# A minibinder for UPF0235 protein IPM55_15310

The target is UPF0235 protein IPM55_15310, from Acidobacteriota.

Target sequence: MIRFTSGDGDITFSVRVQPRASRSGVAGEMDGALKVRLNSPPVDGEANDELVRLLAKIFSIPRARISLLSGQTSRSKLIRLEGVSAESFEEVINKLGVDNA

Starting binder: SNNNSPYQISEIALLANYKLLNIFEEMYDYMEEQGKKKRKKIKKQIKKHKKKMRKKFEKAETEEEYKKILKEAKKFLKKIKKQ

Predicted starting complex, target first:
């Protein structure tokens, strides 16, 4: 199950990156974090840009509403989604099939 | 949907979990730097420790409890680096 906080219309949650994958995409859940495959190495700006683009697609929000709060050079990253309710976040996560796996 | 999902947690708990994930990553990075035989031993130690820490984390409710969990994980990391 993906752990998150919700406050003032924003969501904060953790992402765990699996680098150097043949394709990018959601790969499940790991220790309360959303597991994500990225093509890029996990520690450069291209990986962070790739992650933001993927999350924008998943949550159907502009990239400008997605912030990387921490983990710019780490496989574990802390993400904020602006203008996403707890209900909307849970609906998206449930459609991905990652909760209660 | 359920507005009171058990996975909607406090900011303190979320930050603690995030910090714990990073500590575990450091343990695995150290493991990967070792030779084959030492790597096997350290992997078993990390798996056992991670299981204990996850169990404690799921039961924790206070900032003090989260801080103790993080301190224990950091102490373990230092311990495996010295062996």
């Amino acid at each position: 199950m993906i752990r998150f906080t919700s406050g003032d219309g924003d969501i904060t949650f953790s992402v765990r990156v699996q680098p150097r994958a043949s394709r990018s995409g959601v790969a499940g859940e790991m220790d309360g974090a959303l597991k994500v495959r990225l093509n890029s190495p996990p520690v450069d700006g291209e990986a962070n840009d790739e992650l933001v683009r993927l999350l924008a697609k998943i949550f159907s929000i502009p990239r400008a509403r997605i912030s990387l709060l921490s983990g710019q050079t780490s496989r574990s990253k802390l993400i904020r989604l602006e203008g996403v309710s707890a209900e909307s976040f849970e609906e998206v996560i449930n459609k991905l099939g990652v909760d209660n796996a | 949907s359920n507005n009171n999902s058990p996975y909607q947690i406090s900011e303190i708990a979320l930050l603690a979990n995030y910090k714990l994930l990073n500590i575990f990553e450091e343990m695995y990075d150290y493991m990967e730097e070792q030779g084959k035989k030492k790597r096997k031993k350290i992997k078993k130690q990390i798996k056992k420790h991670k299981k204990k820490m996850r169990k404690k984390f799921e039961k924790a409710e206070t900032e003090e409890e989260y801080k103790k969990i993080l301190k224990e994980a950091k102490k373990f990391l230092k311990k495996i680096k010295k062996q």

All structures and binding outcomes here were predicted by a model, not measured.

## Mutant 1: L14M and N22G

The starting binder served as the reference, the best design so far. In its first helix, L14 lay against target R3, T5, T12, F13 and L78, and N22 hydrogen-bonded to target S74. Replacing them with methionine and glycine was expected to reduce affinity.

M14 reached target F4 but left T5 and T12, while G22 had no side chain to bond with. Binder Y18 and E25 each lost a hydrogen bond to target S76. These losses probably outweighed new backbone bonds to target T5.

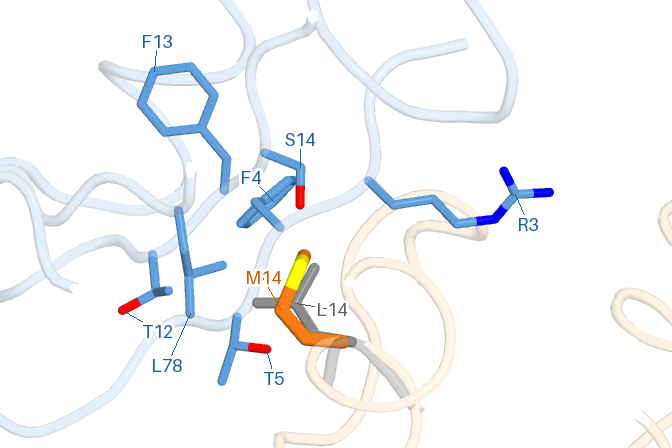
L14M beside target T5, T12, F13 and L78, with the old side chain gray, the new one orange and target residues blue. In every panel, a dashed line is a polar contact in that particular model; the text goes by what most predictions agree on, which may be fewer bonds.

## Mutant 2: Y7E and E25K

Y7, in the binder's N-terminal loop, rested on target M1 and R3 and paired its backbone with F4. On the first helix, E25 hydrogen-bonded to target S74 and S76 and lay against R75. With glutamate at 7 and lysine at 25, the model found binding far less likely.

No reliable complex emerged. Lysine would bring a positive charge next to target R75, a plausible penalty, though losing the ring at 7 may also have mattered.

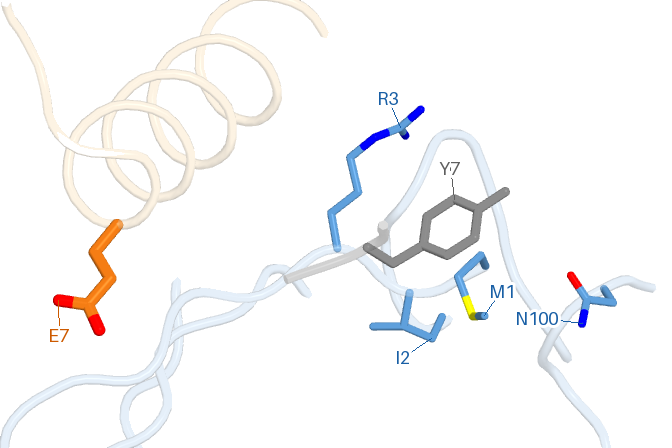
Y7E, overlaid on the reference pose, near target M1, I2 and R3.

## Mutant 3: N2Q, Q8L and L14Y

In the binder's loop, N2 had no lasting contact and Q8 leaned on target F4; L14 occupied the patch around target F13 and L78. The three edits were expected to reduce affinity sharply.

The model could not place this mutant with confidence. Tyrosine may have been too bulky for position 14, but its effect was not isolated.

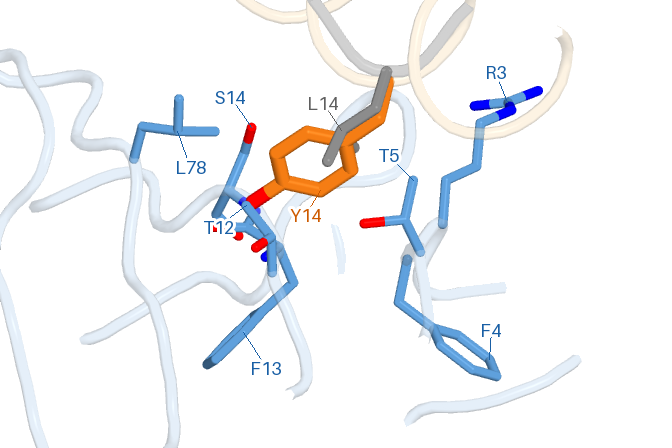
L14Y, overlaid on the reference pose, among target T5, T12, F13 and L78.

## Mutant 4: L15E, Y18L and L21F

All three edits fell in the first helix. L15 grazed target L78, and L21 touched target D31. Y18 covered target S70, S76, K77 and L78, hydrogen-bonding to S70 and the backbone of G71 and S76. By the model, this mutant was much less likely to bind.

Its pose was uncertain. Leucine probably could not cover the ring's broad footprint, and a charge near target L78 may have added to the cost.

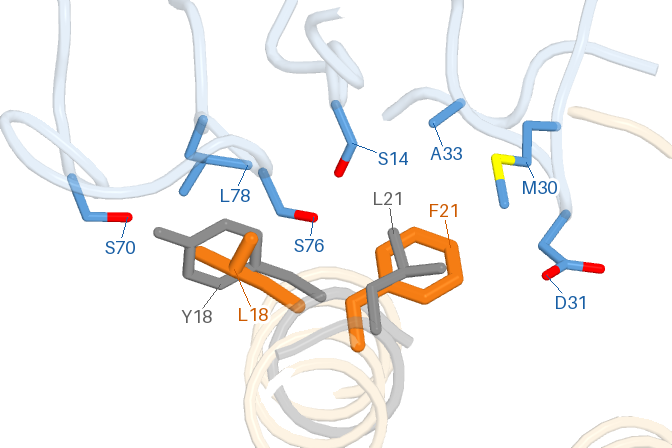
Y18L and L21F with target D31, A33, S70, S76 and L78.

## Mutant 5: N17A and Y18L

Binder N17 hydrogen-bonded to the backbone of target D31, while Y18 spanned the surface from target S70 to L78. Pairing alanine at 17 with leucine at 18 brought a large drop in predicted affinity.

Again there was no dependable pose. Leucine at 18 was common to this mutant and the previous one, which cast suspicion on it, although alanine also removed a hydrogen-bonding group.

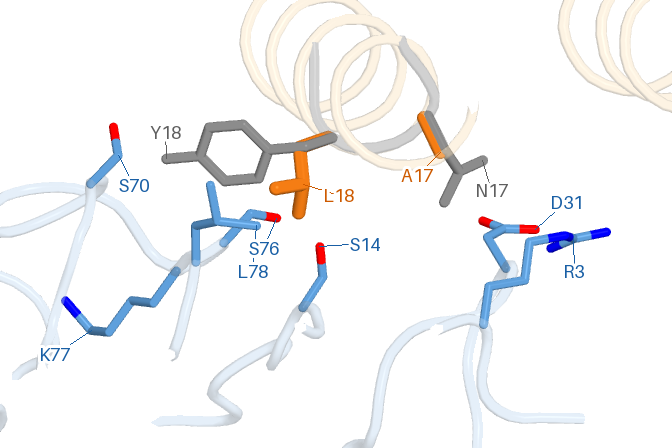
Y18L and N17A, overlaid on the reference pose, near target D31, S70, S76 and L78.

## Mutant 6: Q8L and Y18N

These edits replaced Q8, which touched target F4, and Y18, the ring over target S70 and S76 to L78. The mutant was less likely to bind, by the model.

L8 extended its contacts to target T5 and S6, and binder P6 met target F4, F89 and E90. N18 bonded to target S14 but kept only L78 from the old footprint. Binder N22 and E25 lost their bonds to target S74, and E25 one to S76, suggesting that the ring had helped seat this stretch of helix.

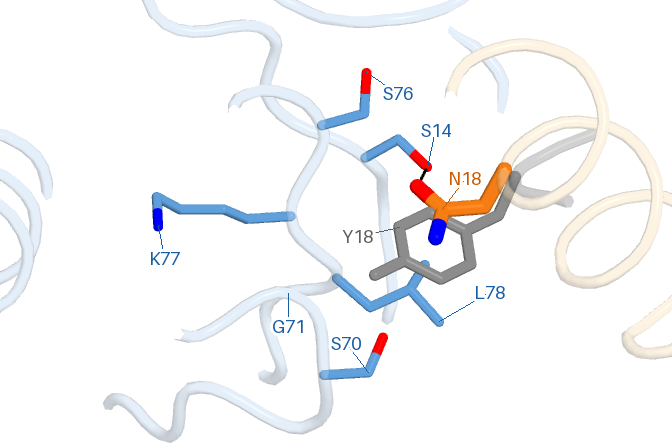
Y18N beside target S14, S70, S76 and L78.

## Mutant 7: Y18W, E25Y and D29G

Along the first helix, Y18 covered target S76 to L78, E25 bonded to target S74 and S76, and D29 formed a salt bridge with target R75. Changing all three was expected to reduce affinity greatly.

The model settled on no convincing arrangement. Both acids facing target R75 were gone, which might account for the result whether or not tryptophan fitted.

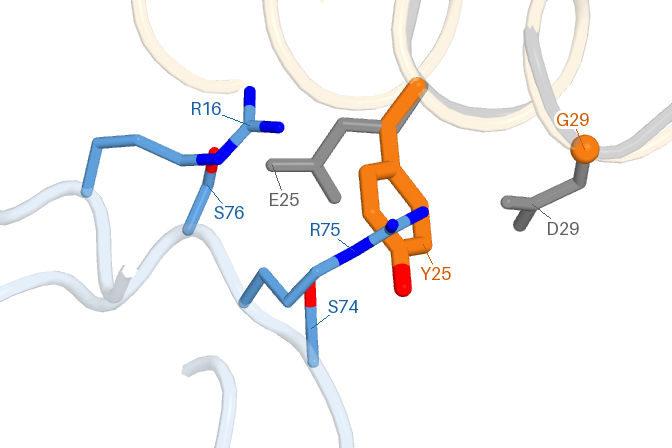
E25Y and D29G, overlaid on the reference pose, near target R16, S74, R75 and S76.

## Mutant 8: Q8D and L15I

Binder Q8 lay against target F4, and L15 only brushed target L78. Predicted affinity fell with aspartate and isoleucine in their places.

I15 remained a marginal contact, but D8 held nothing steadily. Binder Y7 lost target M1 and its backbone pairing with F4, and binder I9 left target R3, although N17 now touched it. The short, charged aspartate may have loosened the loop.

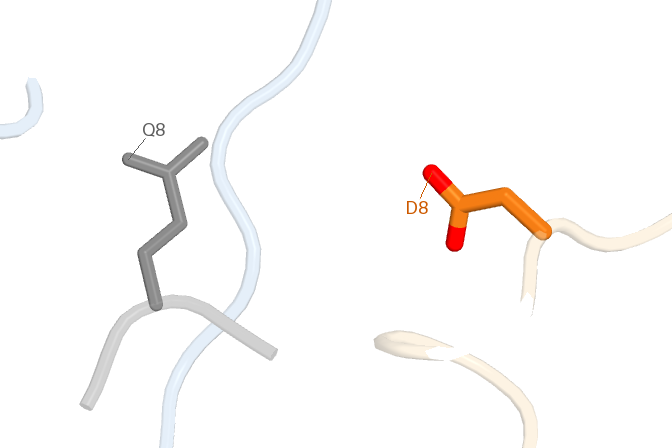
Q8D, with the old binder overlaid on the new pose and no target residue close enough to draw.

## Mutant 9: I9A, L14I, Y18V and K50N

I9 touched target R3 and paired its backbone with F4, while L14 and Y18 both met target L78. In the second helix, K50 formed a salt bridge with target D31. The four edits made binding far less likely in the model.

No pose could be trusted. Less nonpolar surface, a missing charge and two β-branched residues, which suit helices poorly, were all possible causes.

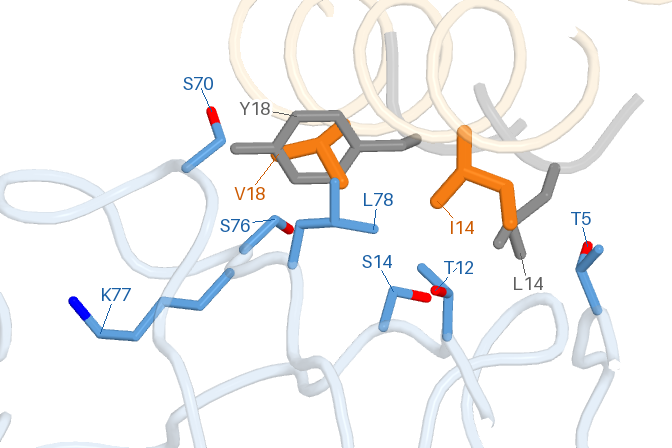
Y18V and L14I with target T5, T12, S70, S76 and L78.

## Mutant 10: L14G and R54K

L14 filled the patch around target T12, F13 and L78. R54, in the second helix, touched target D31 close to the like charge of target R3. A steep loss of affinity was predicted for the glycine and lysine pair.

The binder's placement was unresolved. Glycine seemed the likelier cause, since it removes the packing side chain and destabilizes helices, whereas lysine preserves the charge.

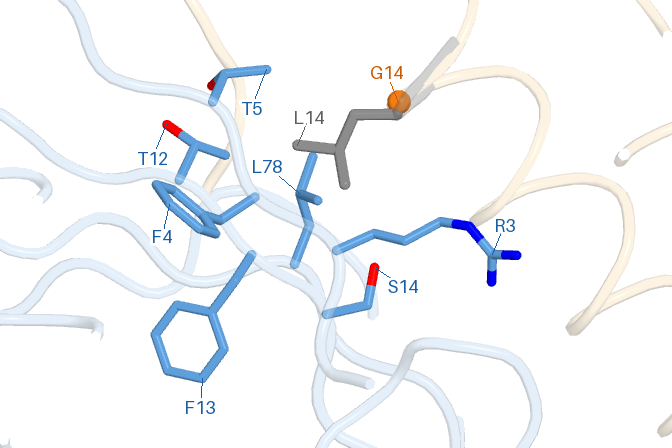
L14G, overlaid on the reference pose, among target T5, T12, F13 and L78.

## Mutant 11: N17Q, Y18F and K68A

N17 bonded to the backbone of target D31, and Y18 both packed and hydrogen-bonded around target S70 and S76. K68, in the third helix, had no regular target contact. Together, the edits were expected to enhance affinity, and this mutant became the reference.

The longer Q17 bonded to the backbone of both target D31 and G32 and touched R3. F18 still covered target S70, S76, K77 and L78 without tyrosine's hydrogen bonds, so the ring appeared to matter more than the hydroxyl. A68 stayed out of contact, and no single edit could be credited.

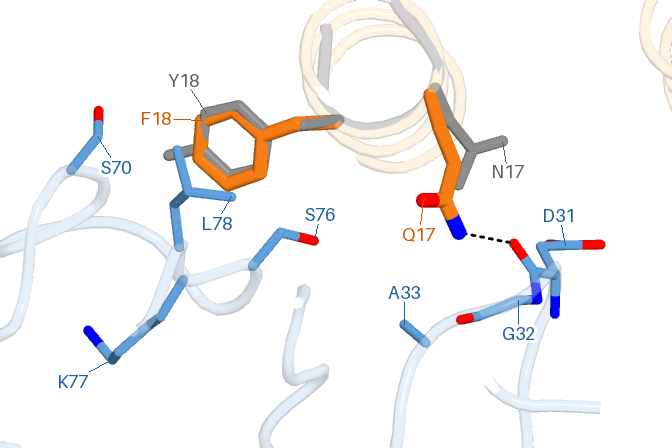
Y18F and N17Q with target D31, G32, S70, S76, K77 and L78.

## Mutant 12: Q8E, Q17N, E25A and F57V

In the new reference, Q8 touched target F4, Q17 bonded to the backbone of target D31 and G32, and F57 in the second helix rested on target R3. E25 formed salt bridges with target R16 and R75 and bonded to S74 and S76. This mutant was much less likely to bind, by the model.

E8 kept target F4 and added a bond to S6. However, N17 only skimmed target R3, A25 only skimmed target R16, and V57 lost contact. The shorter side chains apparently could not reach their former partners.

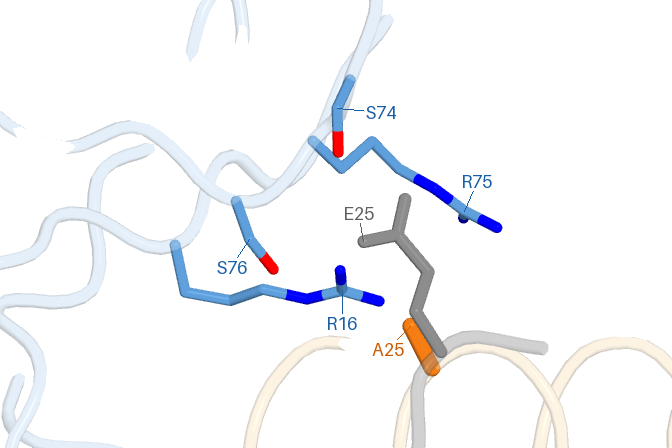
E25A beside target R16, S74, R75 and S76.

## Mutant 13: N22Q and Y28E

Binder N22 hydrogen-bonded to target S74, while Y28, farther along the helix, had no stable partner. With glutamine and glutamate there, the model rated binding more likely, and both edits were carried into the reference.

Q22 made only glancing contact with target G71, S74 and S76. E28 formed a salt bridge with target R16, which binder E25 gave up; binder K50 also lost its bridge to target D31. Giving R16 its own acidic partner may have helped, though the contacts did not show a clear net gain.

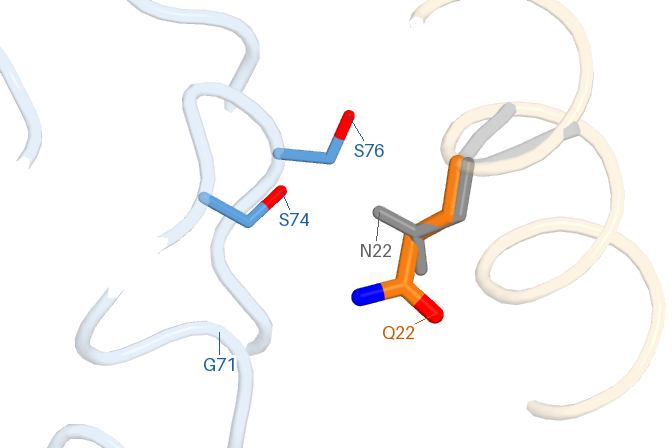
N22Q beside target G71, S74 and S76.

## Mutant 14: L14F, Q22L, E25Q and E28Q

L14 sat on target T5, T12, F13 and L78, and Q22 lay lightly near target S74 and S76. E25 and E28 formed salt bridges with target R75 and R16, respectively. The combined edits were expected to reduce affinity markedly.

F14 added target R3 and F4, but binder F18 left target S70 and binder F57 left target R3. L22 hardly met the target. Q25 bonded to target R16 and S76, while Q28 disengaged. Neutralizing both acids probably cost more than the extra packing returned.

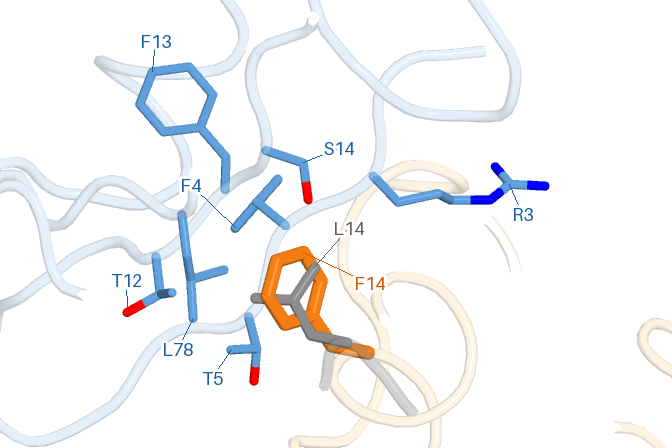
L14F among target R3, F4, T5, T12, F13 and L78.

## Mutant 15: F18M and E28A

Binder F18 covered target S70, S76, K77 and L78, and E28 paired with target R16. Methionine and alanine left the mutant far less likely to bind in the model.

M18 retained only target S70 and L78, and A28 had no partner. Binder E25 also lost its bonds to target S74 and S76. As with asparagine at 18, removing the ring seemed to unsettle the neighboring polar contacts, though the missing salt bridge may have shared the blame.

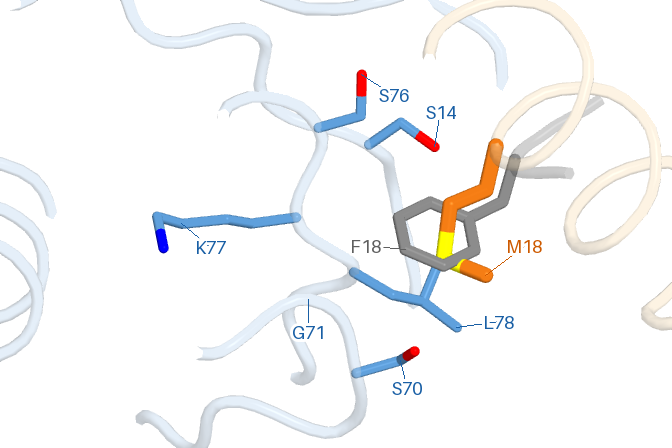
F18M beside target S70, S76, K77 and L78.

## Mutant 16: E11R, E26K, Y30H and F57H

Binder E11 touched target T5 and F57 touched target R3, while E26 and Y30 had no steady contacts. This set was expected to enhance affinity, and it became the reference.

R11 and H57 kept only faint contact with those partners, and K26 and H30 made none. Elsewhere, binder I9 and S10 gained backbone bonds to target T5 and binder Q17 bonded to target S14, while binder L14 left T5. The benefit may have been indirect; the edited residues' own contacts did not explain it.

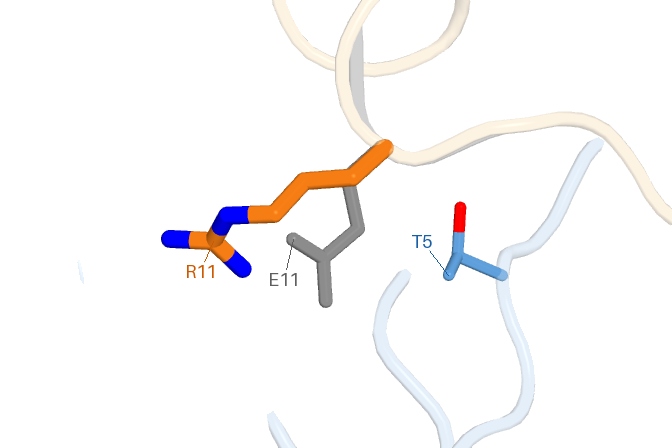
E11R beside target T5.

## The resulting design

Mutant 16 was the best overall, carrying E11R, N17Q, Y18F, N22Q, E26K, Y28E, Y30H, F57H and K68A. Its interface was modelled with confidence, and it was predicted to be far more likely to bind than the starting binder.

Final binder: SNNNSPYQISRIALLAQFKLLQIFEKMEDHMEEQGKKKRKKIKKQIKKHKKKMRKKHEKAETEEEYKAILKEAKKFLKKIKKQ

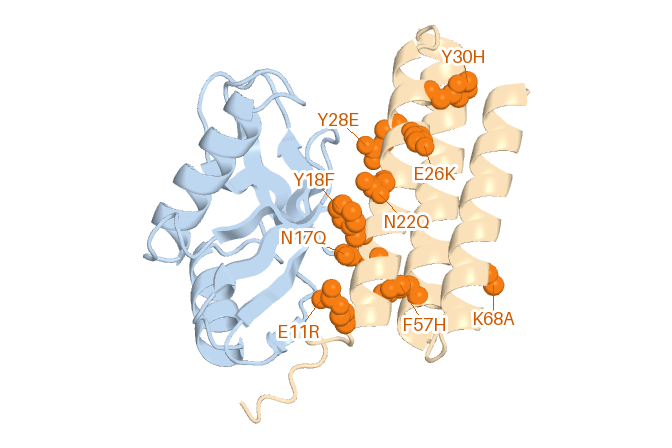
The final complex, with the target pale blue, the binder pale orange and side chains that differ from the start as orange spheres.

## What this target wants from a binder

The predictions favored a helix anchored by leucine at binder 14, against target T12, F13 and L78, and an aromatic ring at 18, over target S70 and S76 to L78. Phenylalanine there needed no hydroxyl. Glutamine at 17 reached target S14 and the backbone of D31 and G32.

They also favored complementary charges: acids at binder 25 and 29 for target R75, at 28 for target R16 and at 58 for target R3, with basic residues at 50 and 54 for target D31. Binder loop residues 7 to 10 completed the interface through backbone bonds to target F4 and T5.

Since every mutant combined edits, the cautions are inferences. The predictions argued against replacing L14, putting a nonaromatic residue at 18, removing or reversing the charge at 25, neutralizing E28, or loosening the loop from target F4.